# Fitting a nanobody to a putative Se/S carrier protein

A histidine projects from a helix of the target, a putative Se/S carrier protein-like domain-containing protein from Lactobacillaceae. Beside it lie a hydrophobic patch, a pair of lysines and a strand. Every structure and binding outcome described here is computed, not measured.

Target sequence: MAQTFGLMTFKTTHEAISIKELLKQYPDYTSSIISTPGSISAGCGMSVRFNYQKKAEILDLLTKKGLQYQAIYKGNRVGVKSTYQIDQ

Starting nanobody: EVQLVESGGGLVQPGGSLTLSCAASGFTFSPLFMAWYRQAPGKKRELVAGILLDGETIYMDSVKGRFTISRDNAKNSVYLQMNSLRAEDTAVYYCAAIYLDRENGEYWGQGTLVTVSS

Predicted starting complex, target first:
Amino acid sequence: MAQTFGLMTFKTTHEAISIKELLKQYPDYTSSIISTPGSISAGCGMSVRFNYQKKAEILDLLTKKGLQYQAIYKGNRVGVKSTYQIDQ
Amino acid sequence: EVQLVESGGGLVQPGGSLTLSCAASGFTFSPLFMAWYRQAPGKKRELVAGILLDGETIYMDSVKGRFTISRDNAKNSVYLQMNSLRAEDTAVYYCAAIYLDRENGEYWGQGTLVTVSS
């Protein structure tokens, strides 16, 4: 069964943790922290995984809070494999 | 002034074990996030493992099942138990701590060398 998710990358660990702690307040966003996949070669090595269906709400929230991220990817997981497409 | 002090590095045989320790001083509050990064010669610094105040952990894929991160909030300390060590684990290991109640609250230690060689 395929699983679609969002992945947010960051330039610094501080940015990653700041956003993770904010999104934690919203259970529907299903946020979790993961190591940045090896196929993505940028950022601080840490990424936030989130409910892709909530992307627009999340981005609006980040804008309101003045929080910065590096990039967003759409991830698809089938079994043990994941693929990523850049969203911006 | 926040200071992070790593210890526990050294020379170990392949298949061996080491425990790294890192203590954060200069605060009365626990860091929200503590982590170990490593950097081998000629390579980029990479996240090895991290742990949040609530106990949520993160591991890079190549160390899952071999390394265990833990923290002691009373001592503001983080530990990395490294088992089944391999030559590719050879690196300088850096401790990091994140405090969100300060602007730019990201702190790093000076590093401790781990060498895995027969």

Numbering runs sequentially along each chain, without an antibody scheme. The binder's CDR3 loop meets that histidine, target His14, while CDR1 covers target Ile17 and CDR2 reaches the lysines and strand. All substitutions are in the binder, and each variant is compared with the parent sequence, the best design so far.

## p.Glu56Ile

Glu56 in CDR2 forms a salt bridge with target Lys20. What happens with uncharged isoleucine?

Prediction: The modelled interaction is about as strong, and the parent sequence stays. Ile56 has no steady partner, while the binder's Tyr59 backbone hydrogen-bonds to target Ser35. The bridge appears dispensable.

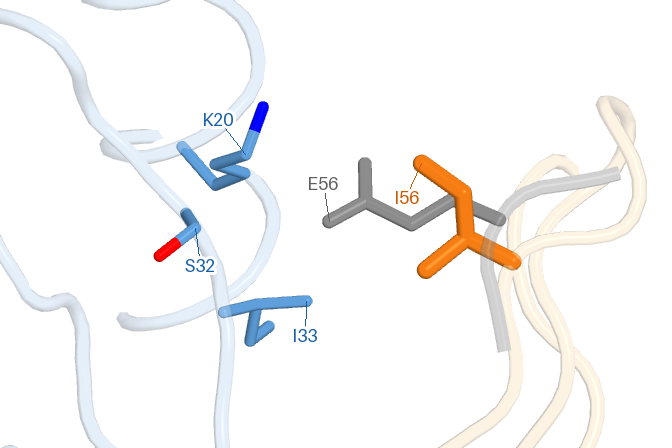
p.Glu56Ile near target Lys20, Ser32 and Ile33, with the old side chain gray, the new one orange and target residues blue. In every panel, a dashed line is a polar contact in that particular model; the text goes by what most predictions agree on, which may be fewer bonds.

## p.Leu100Arg

Leu100 in CDR3 lies against target His14, Ile17, Ser18 and Glu21. How does positively charged arginine compare?

Prediction: The substitution is predicted to be tolerated, but is not kept. Arg100 only grazes target Glu21, and binder Arg102 replaces Glu106 in hydrogen-bonding to target His14. Leucine's packing seems inessential.

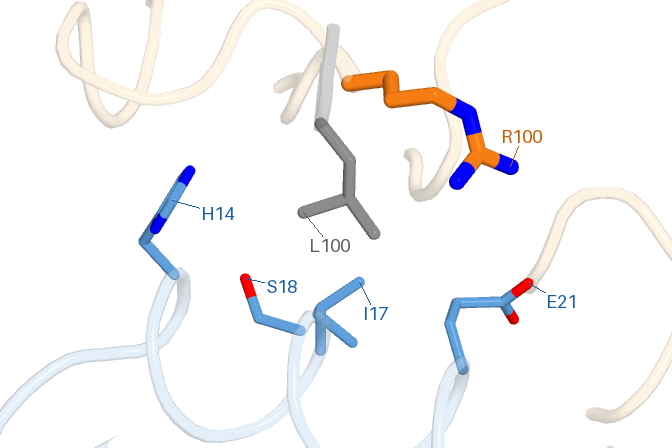
p.Leu100Arg with target His14, Ile17, Ser18 and Glu21.

## p.Phe33Tyr + p.Gly105Lys

Phe33 in CDR1 covers target Thr13, Ile17 and Met46, and Gly105 in CDR3 skims target His14. What do an added hydroxyl and a long, charged side chain do?

Prediction: Computed binding hardly changes, so neither is retained. Both residues keep their predecessors' contacts, suggesting room for them, although binder Leu100 loses some helix packing.

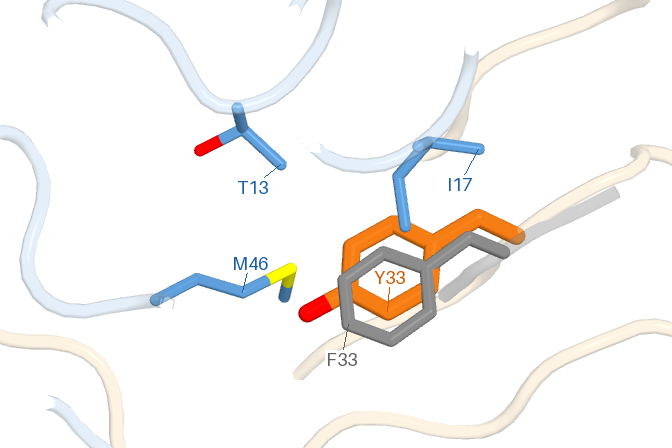
p.Phe33Tyr with target Thr13, Ile17 and Met46.

## p.Tyr99Ser

Tyr99 in CDR3 brushes target His14. Does its ring matter?

Prediction: This variant matches the parent sequence in silico and is set aside. Serine makes the same faint contact, so the ring probably contributes little.

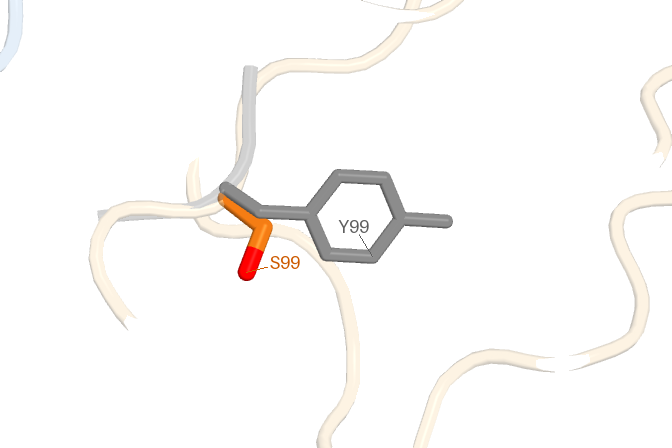
p.Tyr99Ser, with no target residue close enough to draw.

## p.Asp54Asn

Asp54 in CDR2 forms a salt bridge with target Lys24. What follows from a neutral amide of similar shape?

Prediction: The variant is predicted to bind more tightly and becomes the parent sequence. Asn54 scarcely reaches Lys24, and binder Glu56 also loses its bridge. However, framework Tyr37 now meets target Gly45, and the backbone of framework Leu47 hydrogen-bonds to target Ser35. These new contacts may outweigh the lost charge pairs.

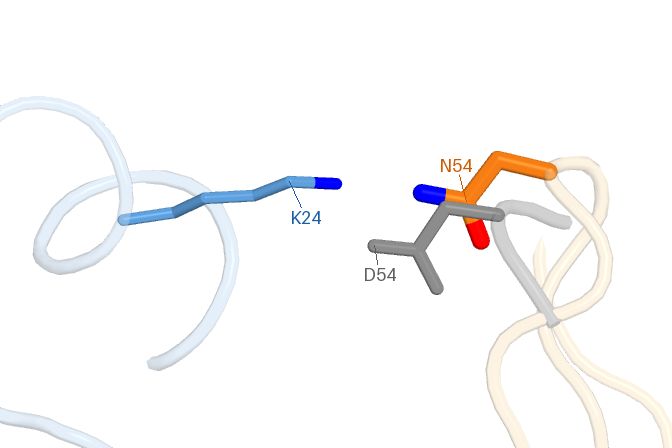
p.Asp54Asn with target Lys24.

## p.Ile58Leu

Ile58 in CDR2 now rests on target Ile33. Does moving its side-chain branch make a difference?

Prediction: The modelled interaction gets weaker, so isoleucine stays. Leu58 touches target Ile33 and Ser35, but binder Tyr37 leaves target Gly45 and binder Glu106 stops packing against target Thr13. Leucine's shape may seat the binder less favorably.

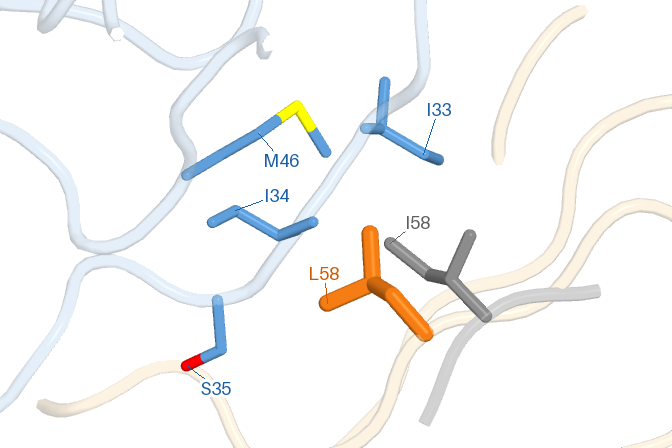
p.Ile58Leu with target Ile33, Ile34, Ser35 and Met46.

## p.Ile58Pro

What if the same Ile58, against target Ile33, becomes proline?

Prediction: This substitution is predicted to improve binding and is carried forward. Pro58 still contacts Ile33, binder Leu47 gains a backbone-to-backbone hydrogen bond with target Gly45, and binder Glu56 regains its bridge. The compact ring, which restricts its own backbone, may help the neighboring framework settle against the target.

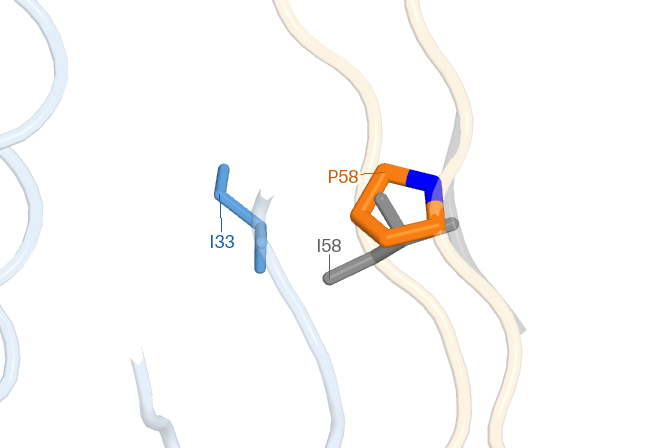
p.Ile58Pro with target Ile33.

## p.Ile98Tyr + p.Leu100Arg

In CDR3, Ile98 sits against target Thr13, His14 and Ile17, while Leu100 follows the same helix from His14 to Glu21. How do two larger residues fare?

Prediction: The pair is predicted to be severely damaging and is dropped. The binder cannot be placed reliably, leaving no contacts to interpret. Since Arg100 was tolerated earlier, tyrosine's bulk is the likelier cause, though it is not tested alone.

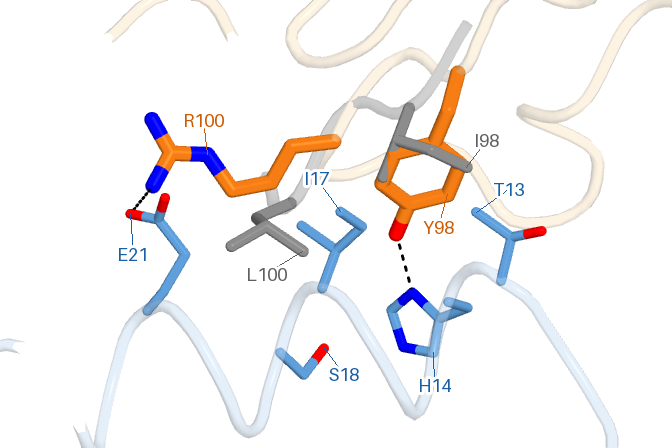
p.Ile98Tyr + p.Leu100Arg with target Thr13, His14, Ile17, Ser18 and Glu21.

## p.Ile98His + p.Gly105Ser

Ile98 contacts target Thr13, His14 and Ile17, and Gly105 lightly touches that histidine. What about polar residues at both positions?

Prediction: The variant greatly underperforms in silico and is discarded. No dependable binding arrangement emerges. A polar ring at 98 may fit poorly against the helix, but serine could share responsibility.

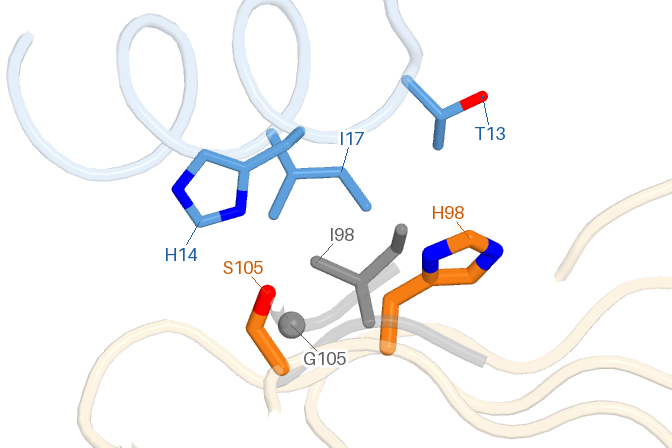
p.Ile98His + p.Gly105Ser with target Thr13, His14 and Ile17.

## p.Asn54Asp + p.Ile98Val

Asn54 grazes target Lys24, and Ile98 leans on target Thr13, His14 and Ile17. What comes of restoring the charge while trimming one carbon from position 98?

Prediction: Together they are predicted to be advantageous, giving a new parent sequence. Asp54 recovers its salt bridge to Lys24, and Val98 keeps isoleucine's partners. Valine may fit more comfortably, or the bridge may be worth more with Pro58 present; their contributions cannot be separated.

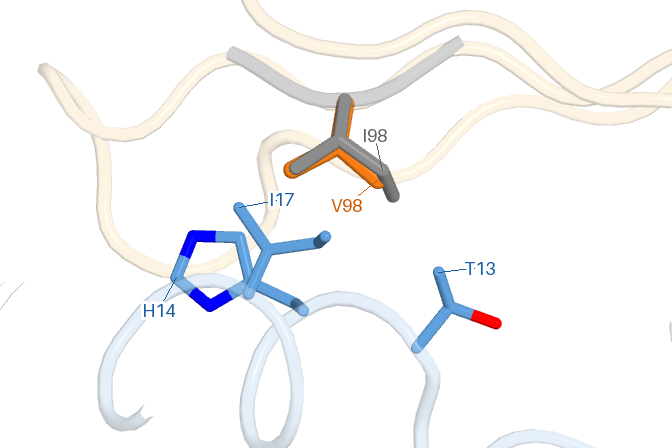
p.Ile98Val with target Thr13, His14 and Ile17.

## p.Glu56Leu

Glu56 pairs with target Lys20 in this parent sequence too. How does leucine do in its place?

Prediction: Expected binding is essentially unchanged, and glutamate stays. Leu56 makes no lasting contact, again suggesting that this bridge adds little, as is common for charge pairs exposed to water.

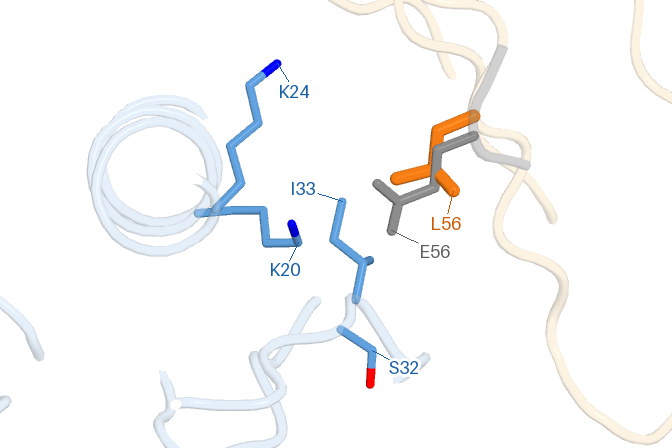
p.Glu56Leu with target Lys20, Lys24, Ser32 and Ile33.

## p.Val98Phe + p.Gly105Ile

Val98 meets target Thr13, His14 and Ile17, with Gly105 just reaching His14. What does extra hydrophobic bulk bring?

Prediction: The modelled interaction gets much weaker, and both are rejected. Phe98 keeps valine's partners and the Ile105 backbone hydrogen-bonds to His14, but the binder shifts, losing framework contacts with target Ser35, Ser41 and Gly45. Bulk beside the helix may lever the framework away.

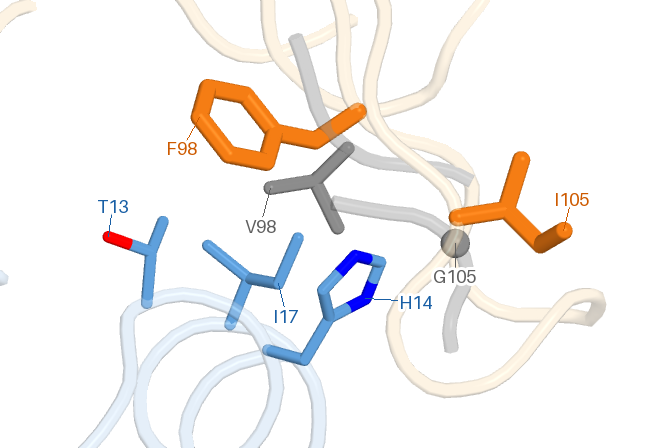
p.Val98Phe + p.Gly105Ile with target Thr13, His14 and Ile17.

## p.Glu103Ala

Glu103 in CDR3 has no consistent target partner. Does shortening it to alanine register?

Prediction: The variant performs about equally in silico and is not adopted. Ala103 merely brushes target His14, consistent with a peripheral position.

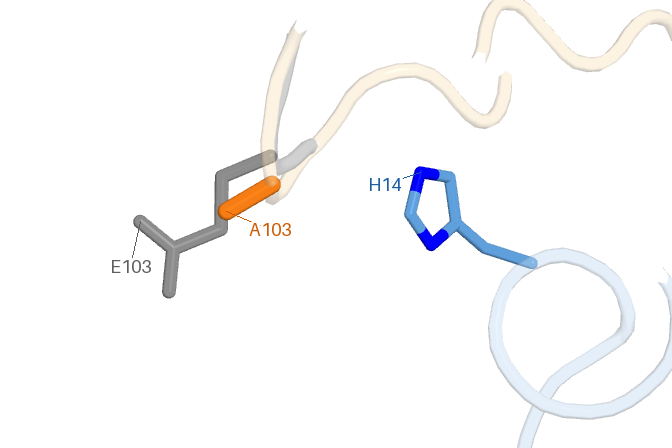
p.Glu103Ala with target His14.

## p.Glu56Asp + p.Pro58Leu

Glu56 bridges to target Lys20, and Pro58 rests on target Ile33. How does CDR2 respond to a shorter acid and a leucine?

Prediction: This variant is predicted to bind far more weakly, so the parent sequence stands. Asp56 switches to target Lys24 and Leu58 retains Ile33, but binder Leu47 loses its backbone bond to target Gly45. Losing proline plausibly contributes, since that bond arrived with it, although aspartate may matter too.

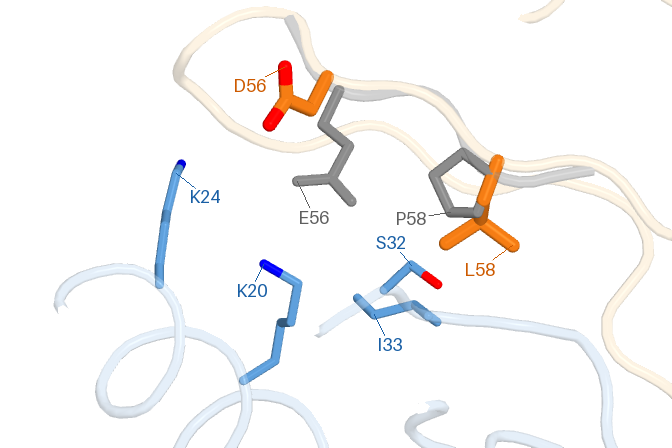
p.Glu56Asp + p.Pro58Leu with target Lys20, Lys24, Ser32 and Ile33.

## p.Leu32Val

Leu32 in CDR1 touches target Ile17 and Glu21. What changes with the smaller valine?

Prediction: Modelled binding holds level, and leucine remains. Val32 keeps only Glu21, while binder Leu52 picks up target Ile33, perhaps compensating.

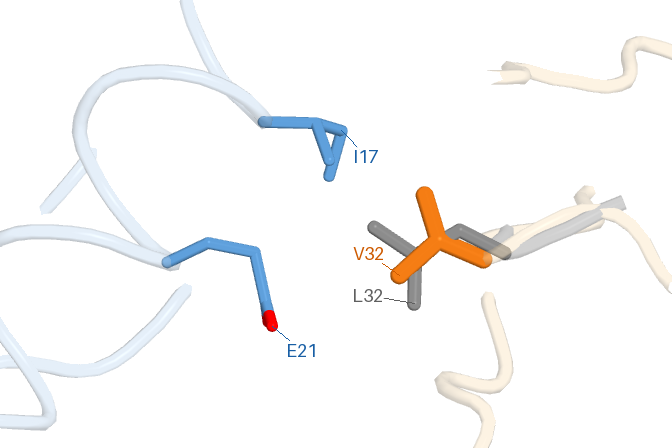
p.Leu32Val with target Ile17 and Glu21.

## p.Arg102Ser

Arg102 in CDR3 makes glancing contact with target His14. What does a small, neutral serine do here?

Prediction: Serine is predicted to be tolerated, without displacing the parent sequence. Its backbone hydrogen-bonds to His14, showing that an added bond need not bring a computed gain.

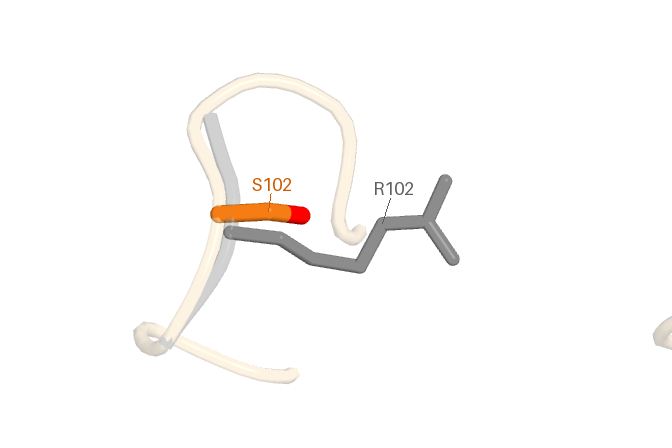
p.Arg102Ser, with no target residue near enough to show.

## p.Gly105Thr

Gly105 sits at the fringe of target His14. What is the effect of threonine alone?

Prediction: Threonine is predicted to impair binding and is not kept. It finds no steady partner, and backbone hydrogen bonds from binder Tyr99 to target His14 and binder Leu47 to target Gly45 disappear. Because unbranched lysine was tolerated in an earlier pair, branching near the backbone may be what disturbs the loop.

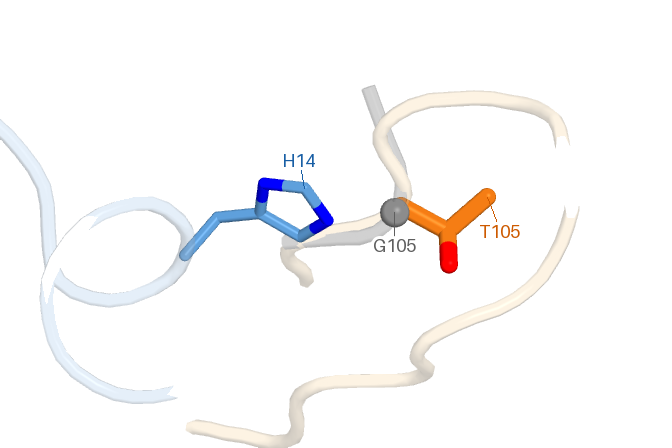
p.Gly105Thr with target His14.

## p.Pro58Trp + p.Gly105Tyr

Pro58 contacts target Ile33, and Gly105 skims target His14. What if both become aromatic?

Prediction: In silico, the pair underperforms by a wide margin and is dropped. Trp58 still meets Ile33, but Tyr105 has no stable contact. Binder Val98 loses target Ile17, and binder Leu47 loses its bond to target Gly45. Either ring could be unseating the interface.

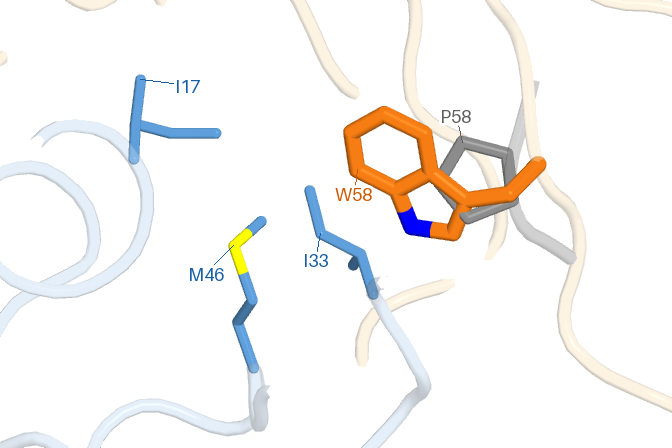
p.Pro58Trp with target Ile17, Ile33 and Met46.

## The resulting design

The best design comes from p.Asn54Asp + p.Ile98Val. With position 54 back to aspartate, it differs from the start only by p.Ile58Pro + p.Ile98Val. It is predicted to bind far more tightly than the start, with a confidently modelled interface.

Final sequence: EVQLVESGGGLVQPGGSLTLSCAASGFTFSPLFMAWYRQAPGKKRELVAGILLDGETPYMDSVKGRFTISRDNAKNSVYLQMNSLRAEDTAVYYCAAVYLDRENGEYWGQGTLVTVSS

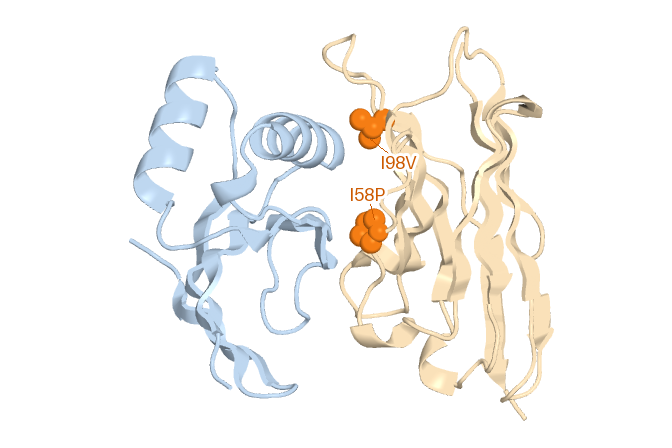
The final complex, with the target pale blue, the binder pale orange and side chains that differ from the start as orange spheres.

## What this target wants

The predictions favor a small aliphatic residue at binder position 98, against target Thr13, His14 and Ile17, and proline at 58, against target Ile33. Binder Leu32, Leu100 and an aromatic residue at 33 complete the cover over the helix, with some latitude in side chain, and binder Glu106 hydrogen-bonds to the helix backbone.

They also favor keeping the framework seated: binder Tyr37 on target Thr13 and Gly45, binder Lys44 along the target loop from Thr36 to Ser41, and the binder's Leu47 backbone bonded to target Ser35 and Gly45. Acids at binder positions 54 and 56 pair with target Lys24 and Lys20, but neither bridge appears essential.

The models argue against leucine at 58 and threonine at 105, where glycine remains a safe choice. Aromatic rings at 98 or 58 also look risky, although that evidence comes only from paired substitutions.